Q: The target is the FAD-binding FR-type domain of ferredoxin–NADP reductase from Picosynechococcus sp.

Target sequence: KTPFLGKCIENYELVDEGGSGTVRHVTFDISEGDLRYLEGQSIGIIPPGEDKNGKPHKLRLYSIASTRHGDMEDNKTVSLCVRQLEYQDPESGETVYGVCSTYLCNLPVGTDDVKITGPVGKEMLL

Starting antibody Fv, numbered sequentially along each chain: VH: EVQLVESGAEVKKPGSSVKVSCKASGGTFKYSIITWVRQAPGQGLEWVGGFIPILRMANYAQKFQGRVTITADESTSTAYMELTSLTSEDTAVYYCARMYLKSSISLEPWGQGTLVTVSS VL: DIQLTQSPSSLSASVGDRVTITCQASQDFEEPINWYQQKPGKAPNLLIYDTFSLHTGVPSRFRGSGSGTDFTFTISSLQPEDIATYYCQQEVAFRYTFGQGTRLEIK

Predicted structure:
Amino acid sequence: KTPFLGKCIENYELVDEGGSGTVRHVTFDISEGDLRYLEGQSIGIIPPGEDKNGKPHKLRLYSIASTRHGDMEDNKTVSLCVRQLEYQDPESGETVYGVCSTYLCNLPVGTDDVKITGPVGKEMLL
Amino acid sequence: EVQLVESGAEVKKPGSSVKVSCKASGGTFKYSIITWVRQAPGQGLEWVGGFIPILRMANYAQKFQGRVTITADESTSTAYMELTSLTSEDTAVYYCARMYLKSSISLEPWGQGTLVTVSS
Amino acid sequence: DIQLTQSPSSLSASVGDRVTITCQASQDFEEPINWYQQKPGKAPNLLIYDTFSLHTGVPSRFRGSGSGTDFTFTISSLQPEDIATYYCQQEVAFRYTFGQGTRLEIK
Repeated sequence: KTPFLGKCIENYELVDEGGSGTVRHVTFDISEGDLRYLEGQSIGIIPPGEDKNGKPHKLRLYSIASTRHGDMEDNKTVSLCVRQLEYQDPESGETVYGVCSTYLCNLPVGTDDVKITGPVGKEMLL
Repeated sequence: EVQLVESGAEVKKPGSSVKVSCKASGGTFKYSIITWVRQAPGQGLEWVGGFIPILRMANYAQKFQGRVTITADESTSTAYMELTSLTSEDTAVYYCARMYLKSSISLEPWGQGTLVTVSS
Repeated sequence: DIQLTQSPSSLSASVGDRVTITCQASQDFEEPINWYQQKPGKAPNLLIYDTFSLHTGVPSRFRGSGSGTDFTFTISSLQPEDIATYYCQQEVAFRYTFGQGTRLEIK
């Protein structure tokens, strides 16, 4: 219910070949909270600010890209694979960016107030 | 550019398992999500699961959890889907399809499909 | 899991008619919808991605629209080669869902 506040400790472009898209590997420190997850689950991210109606943004779900022990196998981190949503609105002719995906893809390392919910989803059996 | 070629049709008995392959040519396999979709005769498309090579993770539809294993061999650019404990309800064409990680969430291209028939 | 409900399940229309198919998502995940065409005995083909965008080589008579939970696929002037089954699809957190399909026939 109450979001956990995570700290961004890593954010880098995941795909090293050309193209117009952006796909980032984003890692959060969760060591000071109760957030725990299993492989195959998702977490929710609530971007800062308000939507066009003055209401808090809705959460967006992202698949967890790390094992349940974190990328360092220490139970202190969670990583996401985030593709920035970007498309042309044919009615307006303007480029539309996904609010949450853009927030995450541009997130500076060191940002410590990222609102994280969950986890949700059924764990995978490997 | 990118092509997906699946293994040949299979006839299986109930209780056995099947492993379908999907070989990708062209493009960069590392950045492709290979997704498996099946279609029973006269029915719609049903997502089975997928494999995300860059993350080394598989993801499965709840219906197939525990019966399906999806793997990949990056050196041969080949994905595999193994389904166990087959019943006649598993008779379907099994497609693989690609999502390129740096593009839209759409599936393109698709393999030609592999017919798996489960009969006594 | 996501559920996508297409309407109608089937329809018949005449050459030249405007055809509309809808797709409703069980929740608003703020994700786009893709549309596929499938002819008998063939794999599906991508027609529309990111809700609005035509895939390479797709005729301009096909159009996608919508947002939130309500999405629409339109053929502005039906052609004989458009006889097929059409599917919407959404991906959320690398999990995929297809609508149940809409079979389109010529009267």

A: All structures and binding effects here are predicted, and none has been measured.

Q: What does VH Y100S, in CDR-H3, do?

A: Predicted affinity decreases, so the starting design remains the baseline. VH Tyr100 packs against the target's Glu17 and hydrogen-bonds to it. Serine, probably too short to reach, only grazes the target's Arg83. VH Thr28 also loses its bond to Glu17.

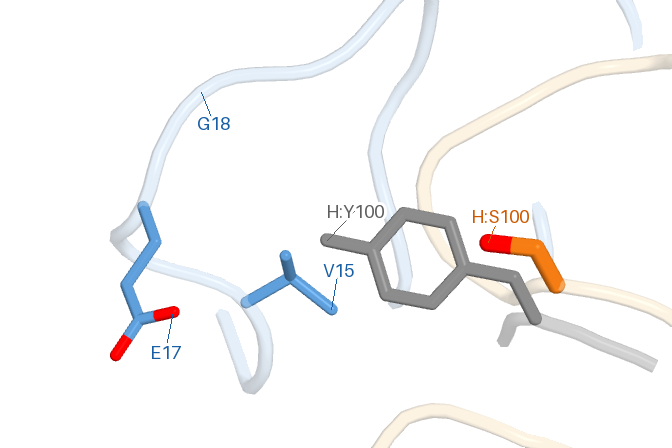
VH Y100S near target Val15, Glu17 and Gly18, with the old side chain gray, the new one orange and the target blue. Each close-up shows one of several predicted models, with close polar atoms joined by dashes; the text counts only contacts that most of the models share.

Q: And VL A93S, in CDR-L3?

A: This variant comes out ahead in the prediction and becomes the baseline. Like alanine, serine lies against the target's Tyr62 and bonds through its backbone to Ser63. Its hydroxyl adds a hydrogen bond to the Ser63 backbone, a likely source of the gain.

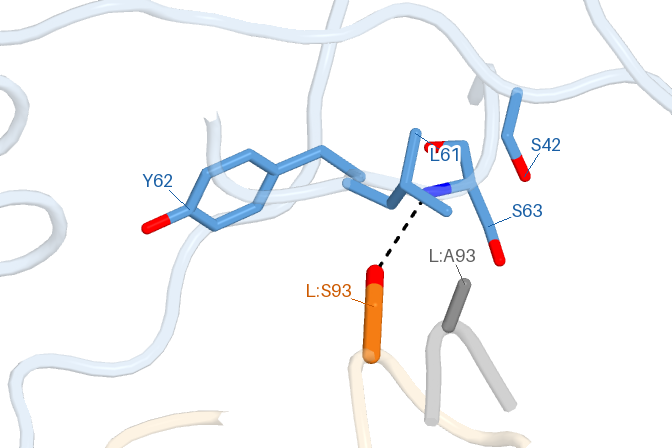
VL A93S beside target Leu61, Tyr62 and Ser63.

Q: What about VH Y100H?

A: It is superior by the score and is carried forward. Histidine keeps both the packing and the hydrogen bond with the target's Glu17, as a polar ring can. The benefit may come from neighbors settling: VH Leu55, Met57 and Lys102 gain contact with the target's Leu14, Ser63 and Val23, respectively.

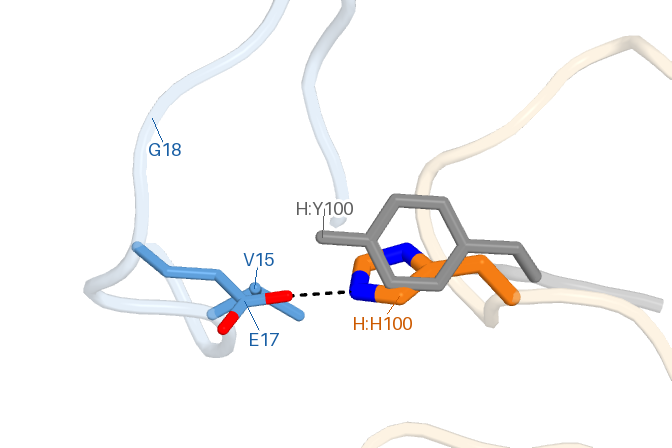
VH Y100H near target Val15, Glu17 and Gly18.

Q: How does VH Y31I, in CDR-H1, fare?

A: It falls behind the baseline in the prediction. VH Tyr31 rests on the target's Val15 and Glu17 and hydrogen-bonds to Asp16. Isoleucine touches Val15 and Gly18, but has no polar group to offer this acidic loop.

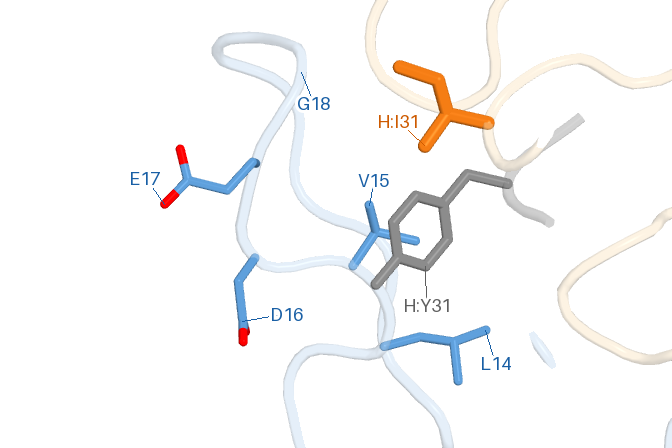
VH Y31I beside target residues Leu14 through Gly18.

Q: Suppose VH A58P is combined with VL R95K?

A: Predicted affinity increases, and both edits join the baseline. In CDR-H2, VH Ala58 has no stable contact, whereas proline meets the target's hydrophobic Met124. In CDR-L3, lysine, like arginine, only brushes the target around Gly40 and Ser63. The proline contact is a plausible explanation, but neither edit is tested alone.

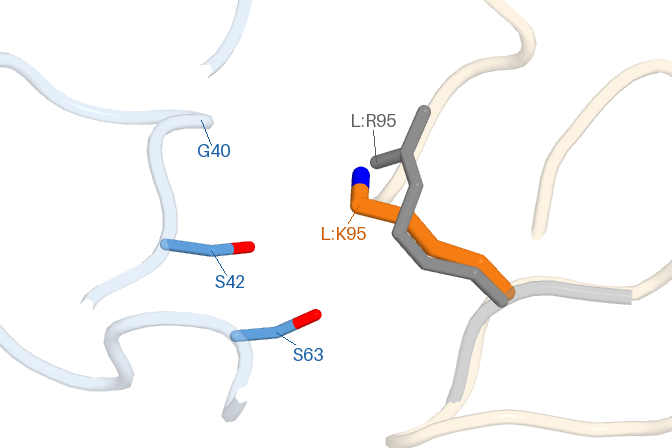
VL R95K near target Gly40, Ser42 and Ser63.

Q: What happens with VL D50T, in CDR-L2?

A: The edit is predicted to be neutral, and the baseline keeps aspartate. Both side chains pack against the target's Tyr87, which suggests that the negative charge matters little here.

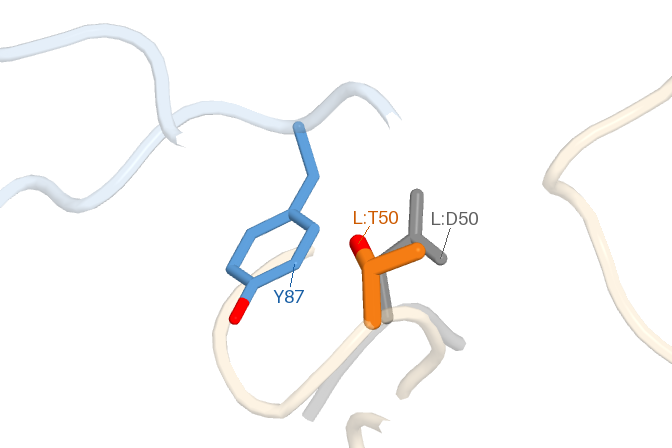
VL D50T beside target Tyr87.

Q: And VL S93Y?

A: This variant comes out far behind in the prediction. Tyrosine keeps the main-chain bond to the target's Ser63 and adds packing on Leu61, but the bond from the serine hydroxyl disappears. VH Met57 also leaves Ser63, so the large ring may disturb the local fit.

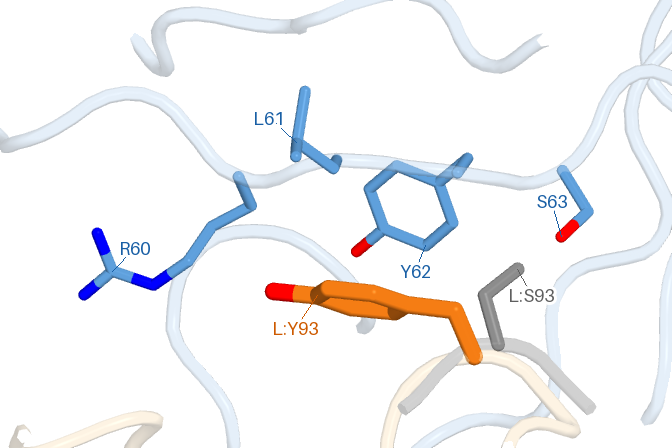
VL S93Y near target Arg60, Leu61, Tyr62 and Ser63.

Q: What about VL S93V?

A: It is inferior to the baseline by the score. Valine packs on the target's Tyr62 and Ser63, yet loses serine's hydrogen bonds to Ser63. Hydrophobic contact seems a poor substitute for pairing with that strand's backbone.

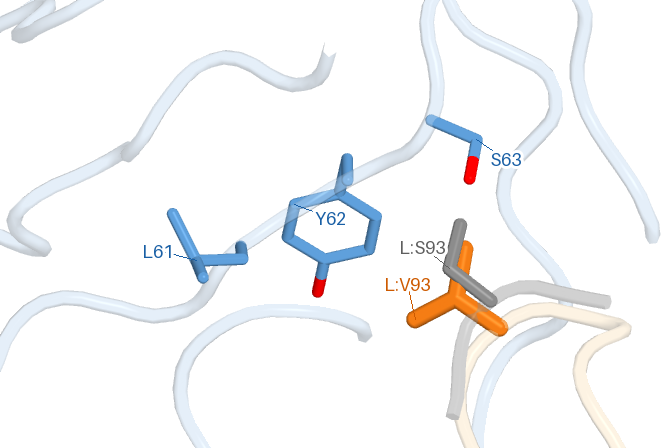
VL S93V beside target Leu61, Tyr62 and Ser63.

Q: How do VH I54H and VL F29W do together?

A: Predicted affinity decreases sharply. In CDR-H2, histidine retains isoleucine's contact with the target's Leu14, though it is a more polar partner. In CDR-L1, tryptophan reaches the target's Leu61, whereas phenylalanine only skims Arg60. Elsewhere, VH His100 loses its bond to Glu17, and VH Tyr31 its bond to the Asp16 backbone. The blame cannot be assigned to either edit.

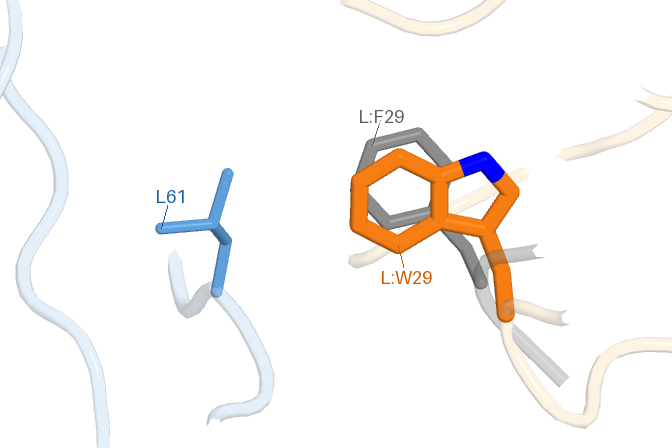
VL F29W beside target Leu61.

Q: What follows from VH L101W, in CDR-H3?

A: It is predicted to be strongly deleterious. VH Leu101 nestles among the target's Leu14, Val15 and Val23, while its backbone bonds to Arg83. With tryptophan, no reliable binding arrangement emerges. The ring may be too bulky for this hydrophobic patch.

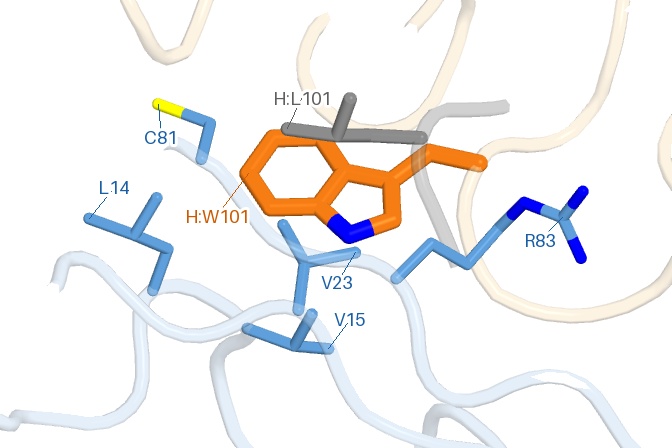
VH L101W with target Leu14, Val15, Val23, Cys81 and Arg83.

Q: And VH S103L with VL F52D?

A: The pair is far inferior by the score. VH position 103, in CDR-H3, stays marginal, shifting from the target's Arg83 toward Glu17, Gly18 and Gly19. VL Phe52, in CDR-L2, covers the target's Tyr87, Asp89, Pro90 and Glu91, but aspartate makes no lasting contact. VL Pro32 and Asp50 lose Tyr87 too. Replacing a ring with a negative charge beside acidic residues is a plausible cause, though the edits are not separated.

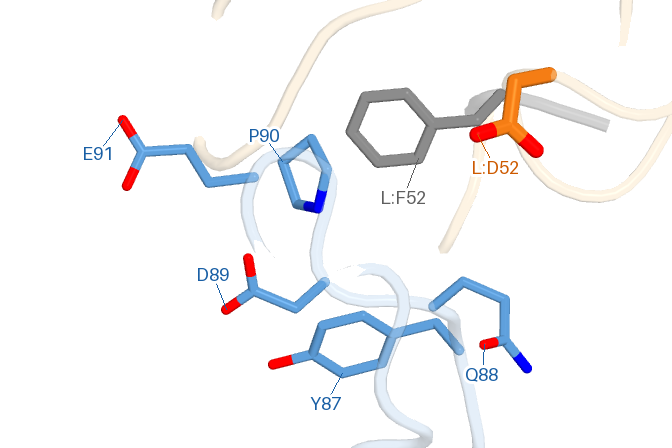
VL F52D near target residues Tyr87 through Glu91.

Q: What does VH Y31T do?

A: It comes out behind in the prediction. Threonine still touches the target's Val15, but gives up tyrosine's packing on Glu17 and its bonds to Asp16. VH His100 loses its Glu17 bond as well. A hydroxyl on so short a side chain apparently cannot do the same job.

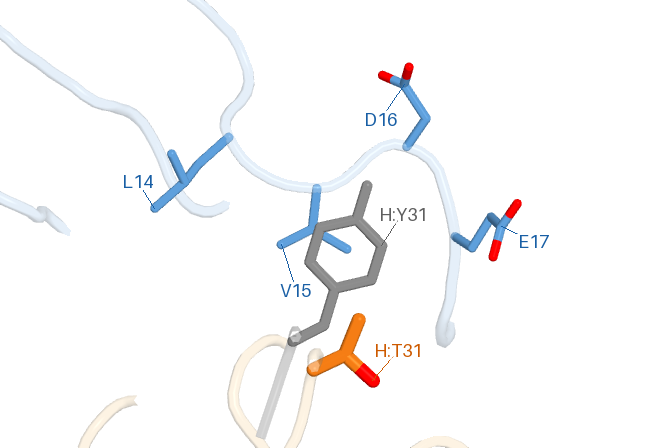
VH Y31T beside target Leu14, Val15, Asp16 and Glu17.

Q: How about VH Y31F with VL F52P?

A: Together they are predicted to be deleterious. VH Phe31 preserves the packing on the target's Val15 and Glu17, but lacks the hydroxyl and makes no bond to Asp16. VL Pro52 keeps the target's Tyr87 and Pro90 while losing Asp89 and Glu91. Either loss could contribute.

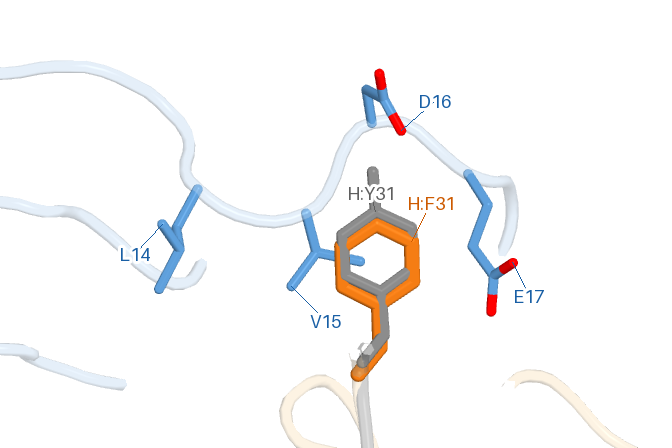
VH Y31F beside target Leu14, Val15, Asp16 and Glu17.

Q: And VH Y31F with VH L101F?

A: Predicted affinity decreases greatly. The baseline residues flank the target's Val15, but with both replaced, the complex is too uncertain to assign contacts. The result echoes VH L101W and fits the idea that position 101 cannot accommodate an aromatic ring, although VH Y31F may contribute.

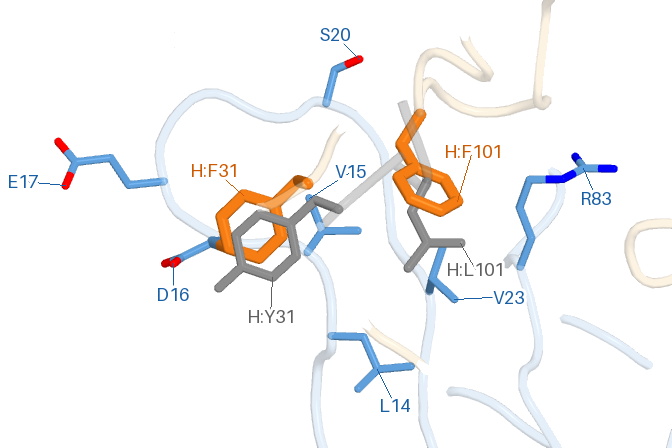
VH L101F and Y31F with target Leu14, Val15, Asp16, Glu17, Val23 and Arg83.

Q: What about VH K102I with VL S93D?

A: This variant lands far behind in the prediction. In CDR-H3, isoleucine still packs on the target's Val15 and Gly21, but loses lysine's contact with Val23 and its bond to the Gly19 backbone. VL Asp93 does hydrogen-bond to the target's Ser63, though placing a charge in the interface may cost more than those bonds return. The contacts do not show which edit matters more.

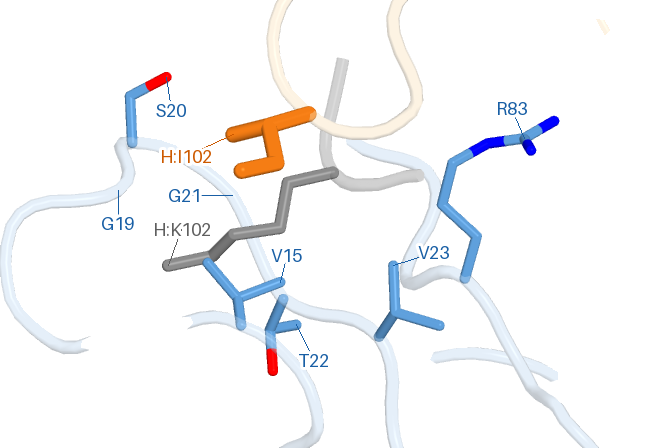
VH K102I with target Val15, Gly19, Ser20, Gly21 and Val23.

Q: Which design is best overall?

A: It is the baseline carrying VH A58P and Y100H with VL A93S and R95K. It comes out far ahead of the start in the prediction, with a confidently modelled interface.

Its sequence: VH: EVQLVESGAEVKKPGSSVKVSCKASGGTFKYSIITWVRQAPGQGLEWVGGFIPILRMPNYAQKFQGRVTITADESTSTAYMELTSLTSEDTAVYYCARMHLKSSISLEPWGQGTLVTVSS VL: DIQLTQSPSSLSASVGDRVTITCQASQDFEEPINWYQQKPGKAPNLLIYDTFSLHTGVPSRFRGSGSGTDFTFTISSLQPEDIATYYCQQEVSFKYTFGQGTRLEIK

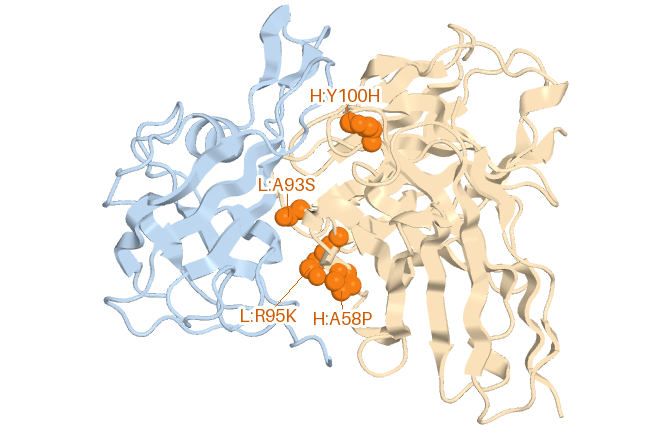
The whole final complex, with the target pale blue, the binder pale orange and side chains that differ from the start as orange spheres.

Q: What does this target want from a binder?

A: Around the target's Leu14 to Val23, the predictions favor hydrogen-bonding rings at VH Tyr31 and His100, facing Asp16 and Glu17. They also favor the aliphatic VH Leu101 on the hydrophobic patch. At the target's Tyr62 and Ser63, they favor a small, neutral hydrogen-bond donor, VL Ser93.

Support from paired edits is less certain. It points to an aromatic VL Phe52 over the target's Tyr87 to Glu91, the long, charged VH Lys102 reaching the Gly19 backbone, and VH Pro58 against Met124.

The predictions argue against shortening VH positions 31 or 100 too far, placing aromatic rings at VH 101, and putting branched or bulky residues at VL 93. More tentatively, they disfavor aspartate at VL 52 or 93.